The target was a KTSC domain-containing protein from Aliarcobacter.

Target sequence: MEMIPVSSSAISHIGYDKNTKQMKITFKGSGTYDYCNVPESVFEAFKNASSIGTHYSKYIKDKYNCF

Starting nanobody, numbered sequentially along the chain: QVQLVETGGGLVQPGGSLRLSCTASGFTFSDNRMNWVRQAPGKGLEWLSGINSDGDGAYYADSVKGRFTISRDNAKNTLYLQMNSLQPDDTAVYFCAKRDEHIDDDSHSLTREYYWGQGTQVTVSS

Here is the predicted structure of the unmutated complex.
């Protein structure tokens, strides 16, 4: 999975695997976390967001956590 | 305060069916992926199923795939588990569960917390 650097106060990298639909988010203070069953369109919107941190809070937080 | 209340458990014979419900309060139910987990006597927690916040994606552990169906009614803040073809190995306490994420502004660290209810007992026995 390719990890893409992003501009955010809290998030340093994001990555996605379209075959497994797994997403990874790296937080500057705590490392990399897995997200499961993420549609490709959700990742593309996140990657292209004008504010990565705001997009995470509105559209990703609590919605795709691997259990 | 997050509250999850499971109901619908009981005693059934092998091959029987039950429908579990979980009523949620204290958070925005429609913003949260929800899960069912169970704990059999003397065992750890086993994840069974999860459903995306809008209900458009449902996922199952291999042990229950084809027998259990997860669903949700976001207008009623309620999560469901339809359980068919129950066997003695399905005997457990069943929990409705969620995981919350928080970013700490000062450290830029993600923290995660788990919430579940008191559970409902399912017993499958002749």

All structures and changes in binding described here were predicted by computation rather than measured.

## Mutant 1: Glu101Pro

Glu101Pro, in the binder's CDR3, was computed to be strongly unfavorable against the starting design, the initial reference. The glutamate had hydrogen-bonded to target Tyr35 and Tyr56 and, through its backbone, to Lys61 and Asp62. The mutant could not be placed reliably on the target, but proline lacks both the carboxylate and a backbone NH, so it probably dismantled this network.

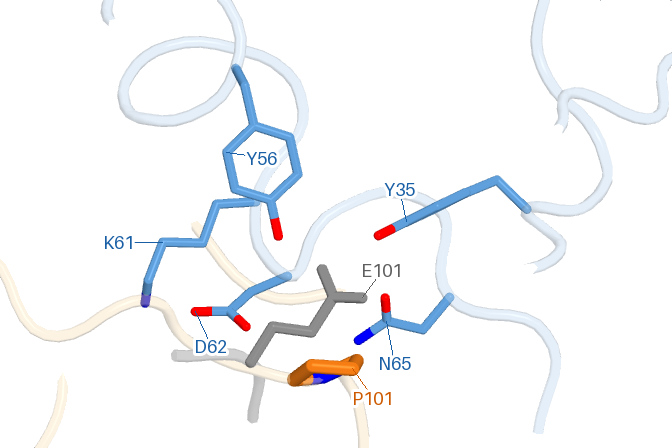
Glu101Pro overlaid on the reference pose near target Tyr35, Tyr56 and Asp62, with the old side chain gray, the new one orange and target residues blue. Only one of the repeated predictions is pictured each time, with dashes for its possible hydrogen bonds; the text counts only contacts that most of the models share.

## Mutant 2: Arg33His

With Arg33His in CDR1, the nanobody was predicted to bind more weakly. Arginine had hydrogen-bonded to target Asn37 and the Cys36 backbone while lying against Lys63 and Tyr64. No trustworthy pose emerged for the mutant; presumably histidine was too short to span the same residues.

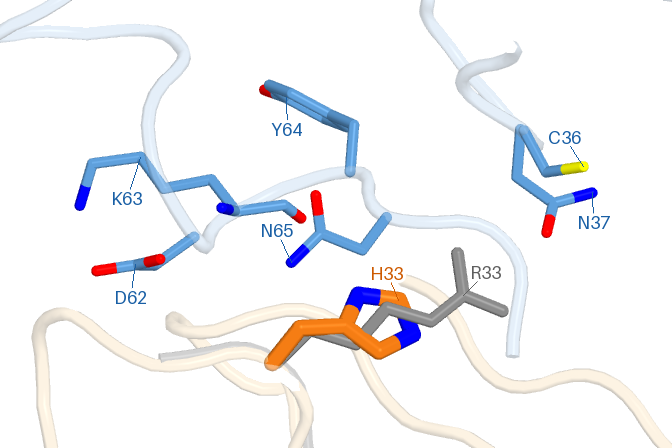
Arg33His overlaid on the reference pose, with target Cys36, Asn37, Lys63 and Tyr64.

## Mutant 3: Ile103Phe

The CDR3 mutant Ile103Phe was predicted to bind much more tightly and became the reference. Isoleucine had rested against target Phe27 and Tyr56, whereas phenylalanine met Phe27 and Ala10. The larger, flat side chain probably filled this hydrophobic patch more completely.

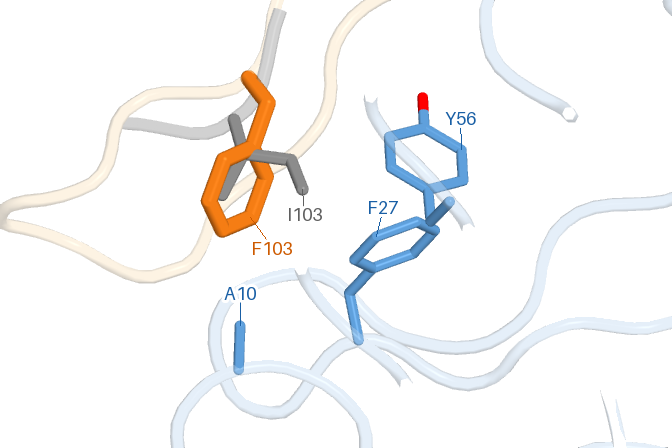
Ile103Phe with target Ala10, Phe27 and Tyr56.

## Mutant 4: Arg99Ile

Arg99Ile, also in CDR3, was computed to be favorable and was carried forward with Phe103. Isoleucine kept the packing and backbone hydrogen bond with target Asn65, gave up a bond to the Cys66 backbone and added contact with Phe67. Binder Glu101 also lost a bond to the target's Asp62 backbone. Nonpolar contact with the Phe67 ring apparently outweighed these polar losses.

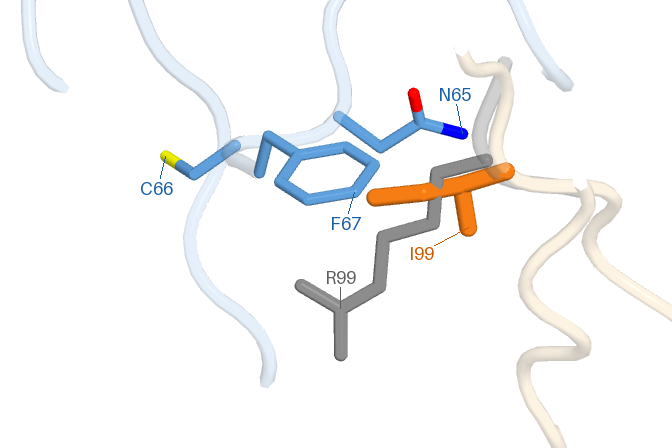
Arg99Ile beside target Asn65, Cys66 and Phe67.

## Mutant 5: His108Gly

Removing a CDR3 side chain with His108Gly gave a mutant predicted to bind more tightly, and it became the reference. Histidine's contact with target Ala10 disappeared, but main-chain pairing with Gly29 extended to Lys28. Binder Phe103 and Leu110 now both reached target Tyr56, and Glu101 recovered its lost bond. Glycine's conformational freedom may have let the loop settle closer.

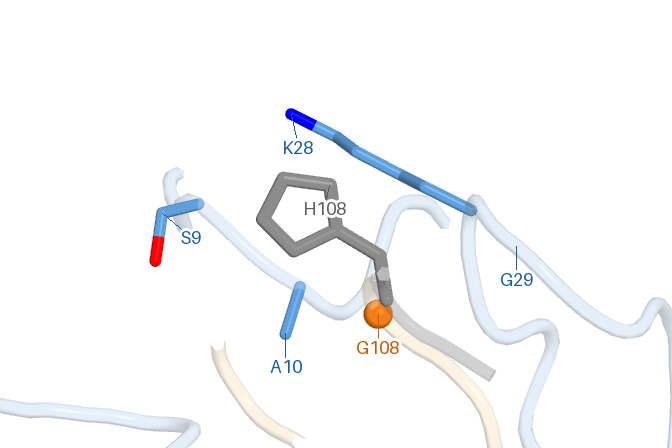
His108Gly with target Ser9, Ala10, Lys28 and Gly29.

## Mutant 6: Ser107Thr

Next door in CDR3, Ser107Thr was computed to be roughly neutral and was not kept. Serine and threonine alike only grazed target Gly29, so the added methyl group probably had little to engage.

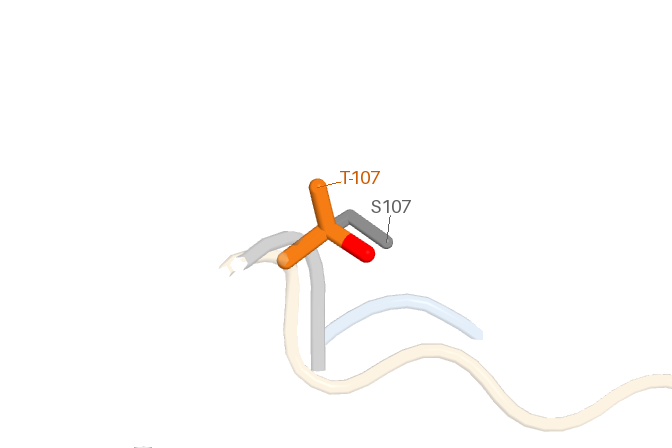
Ser107Thr, with no target residue near enough to be drawn.

## Mutant 7: Asn32His

Predicted binding hardly moved with Asn32His in CDR1, and the reference stood. Histidine leaned on target Asp62, which asparagine had only brushed, but the closer contact brought no evident benefit.

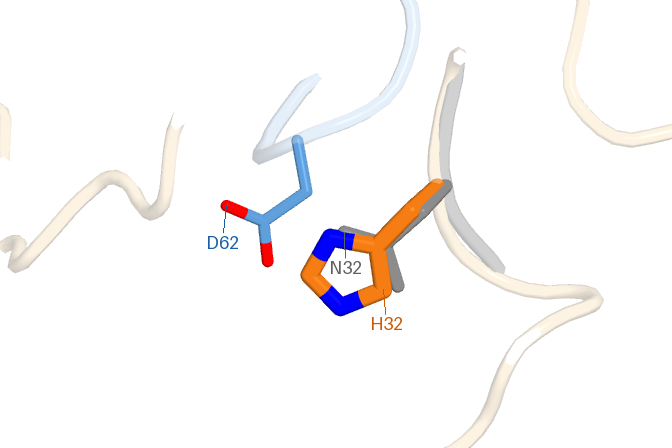
Asn32His next to target Asp62.

## Mutant 8: Phe103His

Phe103His, in CDR3, was computed to be highly unfavorable. Histidine still touched target Ala10, Phe27 and Tyr56. However, binder Leu110 lost target Tyr56, and binder Glu101 lost its packing against Asn65 and a bond to the Asp62 backbone. Together with the isoleucine result, this suggested that the patch needed both bulk and hydrophobicity, which a smaller, polar ring could not supply.

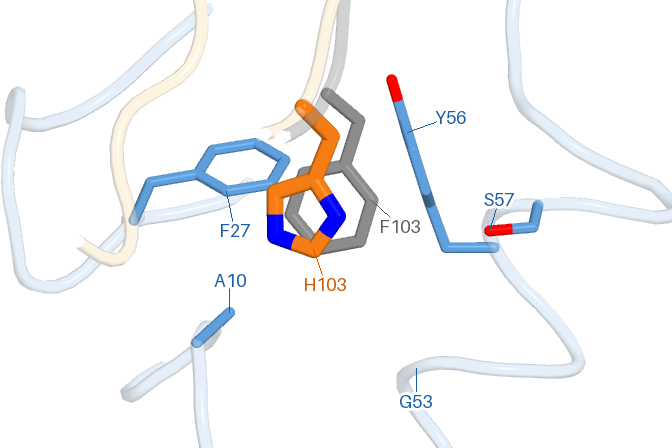
Phe103His among target Ala10, Phe27, Gly53, Tyr56 and Ser57.

## Mutant 9: Tyr59His

The CDR2 mutant Tyr59His was predicted to bind about as well as the reference and was set aside. Histidine stayed against target Asn37 and added a hydrogen bond to it, while binder Asn52 picked up contacts with target Asn37 and Tyr64. Binder Arg33 meanwhile lost its bond to the target's Cys36 backbone, so gains and losses may have cancelled.

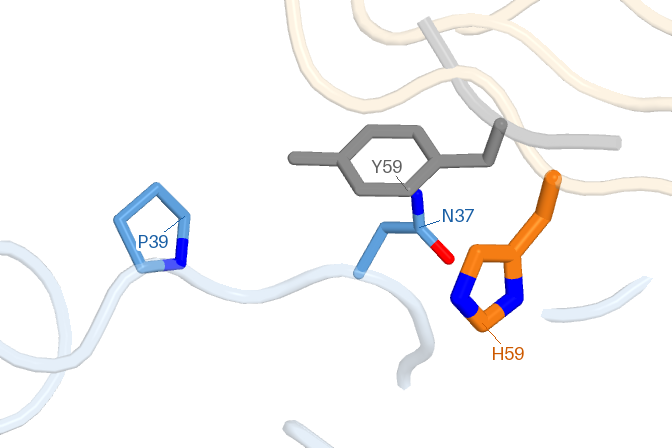
Tyr59His with target Asn37 and Pro39.

## Mutant 10: Arg33Phe

Much weaker binding was predicted for Arg33Phe in CDR1. In the reference, arginine hydrogen-bonded to target Asn37 and the backbones of Cys36 and Asn65, and its main chain paired with Asp62. Phenylalanine retained only packing against Lys63, and the salt bridge from binder Asp31 to that lysine broke. A ring without hydrogen-bond donors seemed a poor match for this polar site, despite new contacts elsewhere.

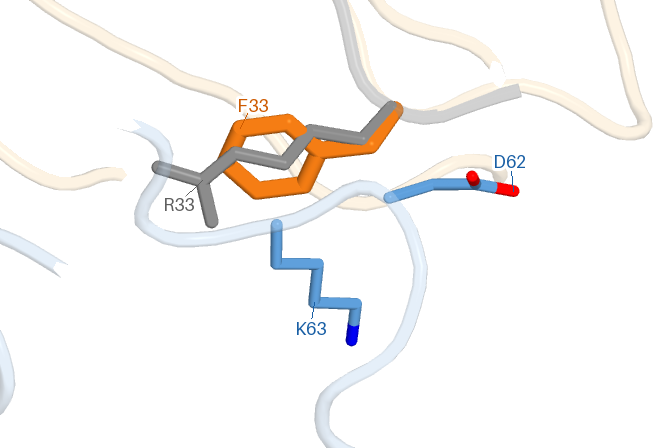
Arg33Phe near target Asp62 and Lys63, with the reference binder overlaid on the mutant's pose.

## Mutant 11: Arg112Lys

Arg112Lys, in CDR3, was computed to be strongly unfavorable. Lysine remained against target Tyr33 but lost arginine's contact with Asn65 and its hydrogen bond to the Asp34 backbone. Binder Gly108 also let go of target Lys28. Since the charge was unchanged, the reach and flat, hydrogen-bonding shape of the guanidinium group were probably what mattered.

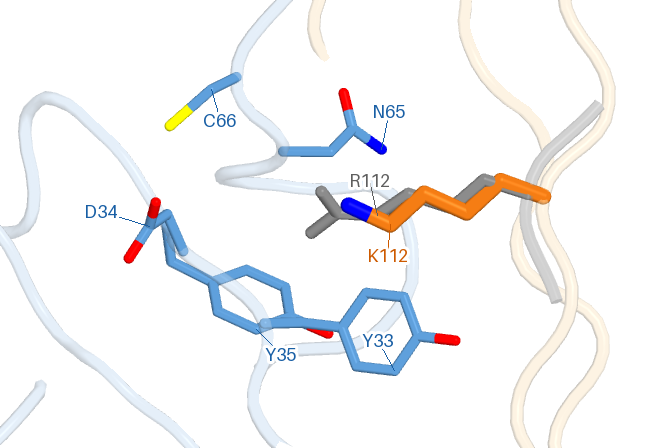
Arg112Lys with target Tyr33, Asp34, Tyr35 and Asn65.

## Mutant 12: Ser53Arg

The nanobody carrying Ser53Arg in CDR2 was predicted to bind far more weakly. Serine had sat at the fringe of target Lys63, and arginine found no stable partner. The binder gained some CDR3 contacts but lost the Asp31 salt bridge and the bonds from Arg33 to target Cys36 and Asp62. A bulky cation near Lys63 may have displaced the neighboring CDR1.

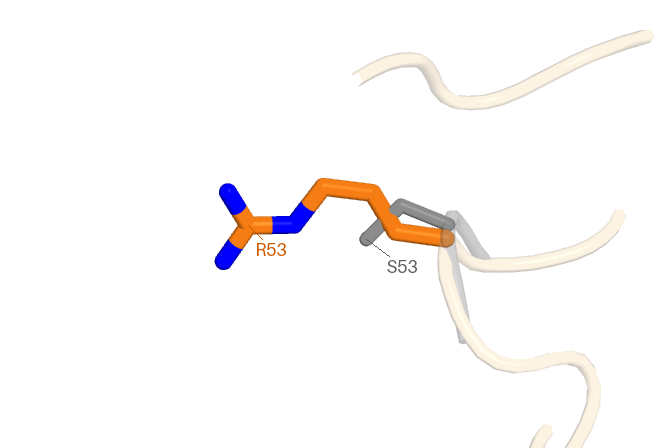
Ser53Arg with the reference binder overlaid on the mutant's pose and no target residue close enough to show.

## Mutant 13: Arg33Tyr

In CDR1, Arg33Tyr was computed to be very unfavorable. Tyrosine preserved the bond to target Asn37, the main-chain pairing with Asp62 and the packing against Lys63 and Tyr64, but not the bonds to the Cys36 and Asn65 backbones. With histidine and phenylalanine also falling short, the site appeared to depend on arginine's long, charged, donor-rich side chain.

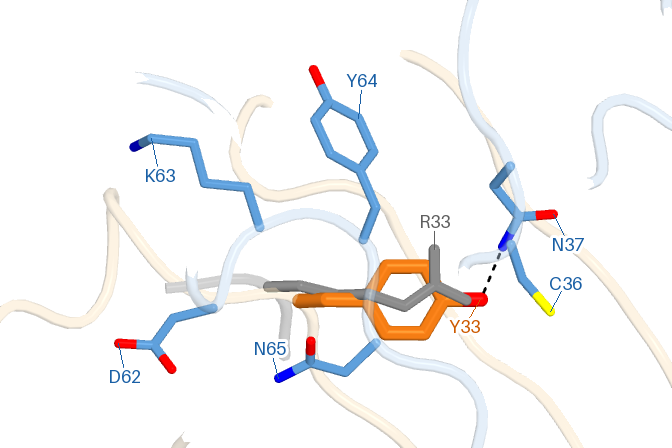
Arg33Tyr with target Cys36, Asn37 and Asp62 through Asn65.

## Mutant 14: Glu101Gln

The CDR3 mutant Glu101Gln was predicted to bind much more weakly. Glutamine kept glutamate's hydrogen bonds, added one to target Asn65 and removed a negative charge near Asp62, so its own contacts did not explain the result. Elsewhere, binder Arg112 lost target Asp34 and Asn65, and binder Gly108 lost Lys28. The carboxylate may have helped to organize the loop.

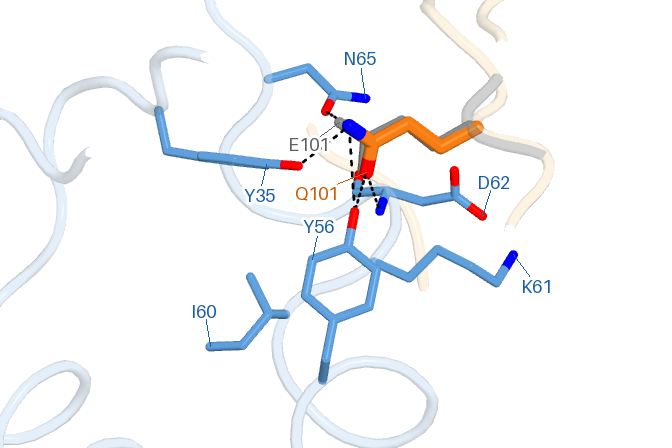
Glu101Gln among target Tyr35, Tyr56, Lys61, Asp62 and Asn65.

## Mutant 15: Ala97Ser

At the base of CDR3, Ala97Ser left predicted binding essentially unchanged and was not adopted. Alanine had packed against target Phe67, whereas serine scarcely reached it. The other binder residues around that ring probably made this small contact dispensable.

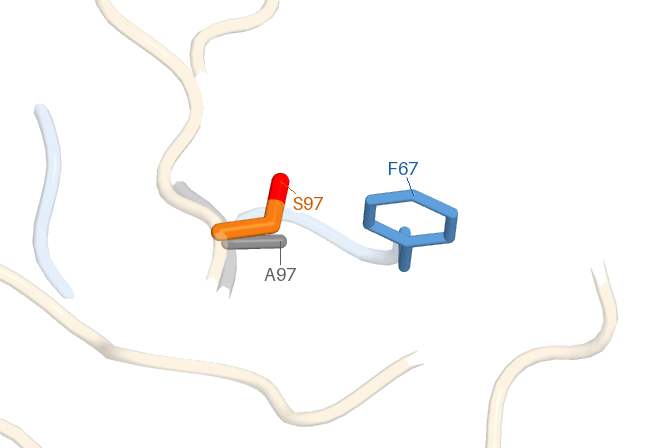
Ala97Ser beside target Phe67.

## Mutant 16: Asp105Thr

Asp105Thr, in CDR3, was computed to make little difference, so aspartate stayed. Either residue made only glancing contact with target Ser9 and Ala10, suggesting that the charge here contributed little.

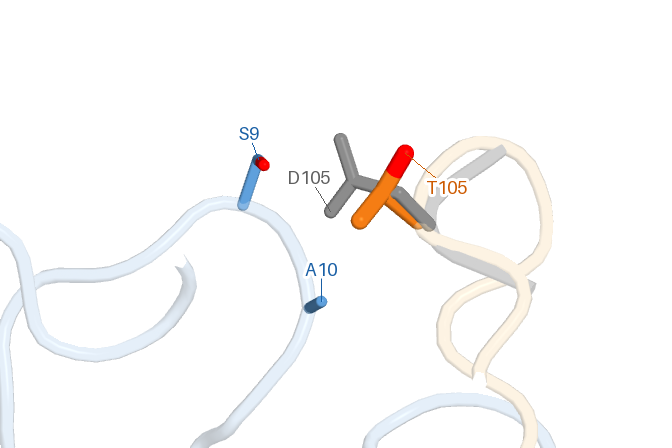
Asp105Thr near target Ser9 and Ala10.

## Mutant 17: Asp105Tyr

At the same position, Asp105Tyr was computed to be about neutral and was not retained. Tyrosine went beyond aspartate's light touch to lie against target Ala10 and Gly53. This extra contact was perhaps too peripheral to count for much.

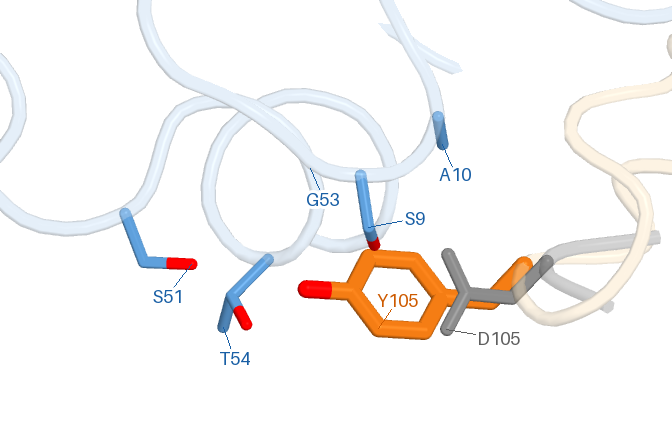
Asp105Tyr with target Ser9, Ala10, Gly53 and Thr54.

## Mutant 18: Asn35Trp

With Asn35Trp at the end of CDR1, predicted binding weakened greatly. Tryptophan kept asparagine's contact with target Phe67 and added Cys66. Farther away, binder Asp105 gained contacts with target Ser9 and Gly53, while binder Gly108 lost its pairing with Lys28. The indole was plausibly too large for the space around Phe67 and altered how the binder sat.

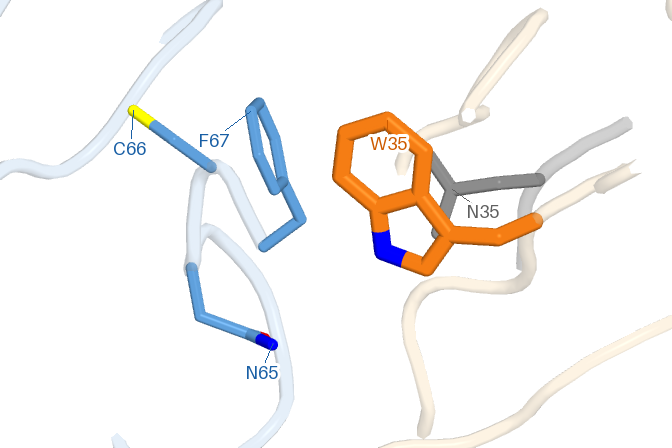
Asn35Trp beside target Asn65, Cys66 and Phe67.

## Mutant 19: Glu101Tyr

The CDR3 change Glu101Tyr was computed to be strongly unfavorable. Tyrosine lay against target Tyr33, Tyr35 and Asn65 and bonded to the Asp34 and Cys66 backbones, but glutamate's bonds to Tyr35, Tyr56, Lys61 and Asp62 vanished. Binder Arg33 and Phe103 lost contacts too. Like proline and glutamine, tyrosine apparently could not stand in for the carboxylate.

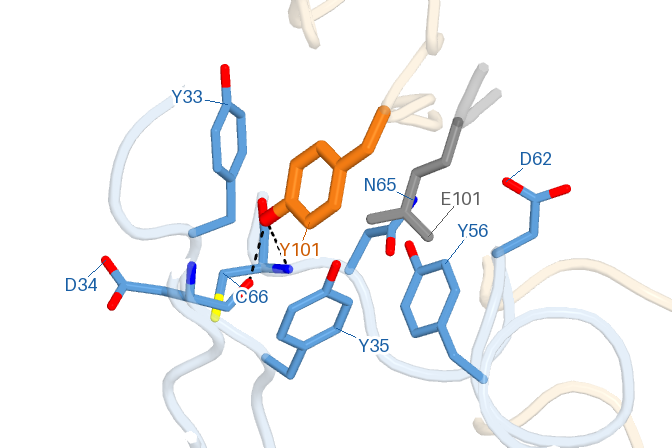
Glu101Tyr among target Tyr33, Asp34, Tyr35, Tyr56, Asn65 and Cys66.

## The resulting design

The best design of the series was Arg99Ile/Ile103Phe/His108Gly. Its interface was modelled with confidence, and it was predicted to bind much more tightly than the starting nanobody.

Final sequence: QVQLVETGGGLVQPGGSLRLSCTASGFTFSDNRMNWVRQAPGKGLEWLSGINSDGDGAYYADSVKGRFTISRDNAKNTLYLQMNSLQPDDTAVYFCAKIDEHFDDDSGSLTREYYWGQGTQVTVSS

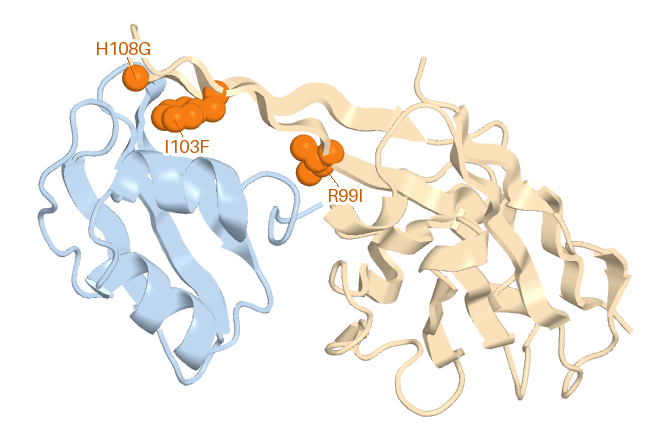
The whole complex, with the target pale blue, the binder pale orange and the Arg99Ile/Ile103Phe/His108Gly changes as orange spheres.

## What the predictions favored

The predictions favored a polar core built on the binder's Arg33, Glu101 and Arg112. The arginines bonded to the target backbone at Asp34, Cys36 and Asn65, and the glutamate engaged target Tyr35 and Tyr56. Every replacement tried was computed to be unfavorable, even glutamine at 101 and lysine at 112.

Around this core, the models preferred nonpolar side chains: binder Phe103, alongside Leu110, on target Phe27 and Tyr56, and binder Ile99 joining Val37, Trp47, Tyr114 and Trp116 around the target's terminal Phe67. Glycine suited binder position 108, where the main chain paired with target Lys28 and Gly29.

Binder positions 32, 59, 97, 105 and 107 tolerated the changes tried without predicted gain, even where contacts were added. Besides altering the charged core, the choices to avoid were a polar ring at 103, a bulky side chain at 35 and a large cation at 53, near target Lys63 and its salt bridge with binder Asp31.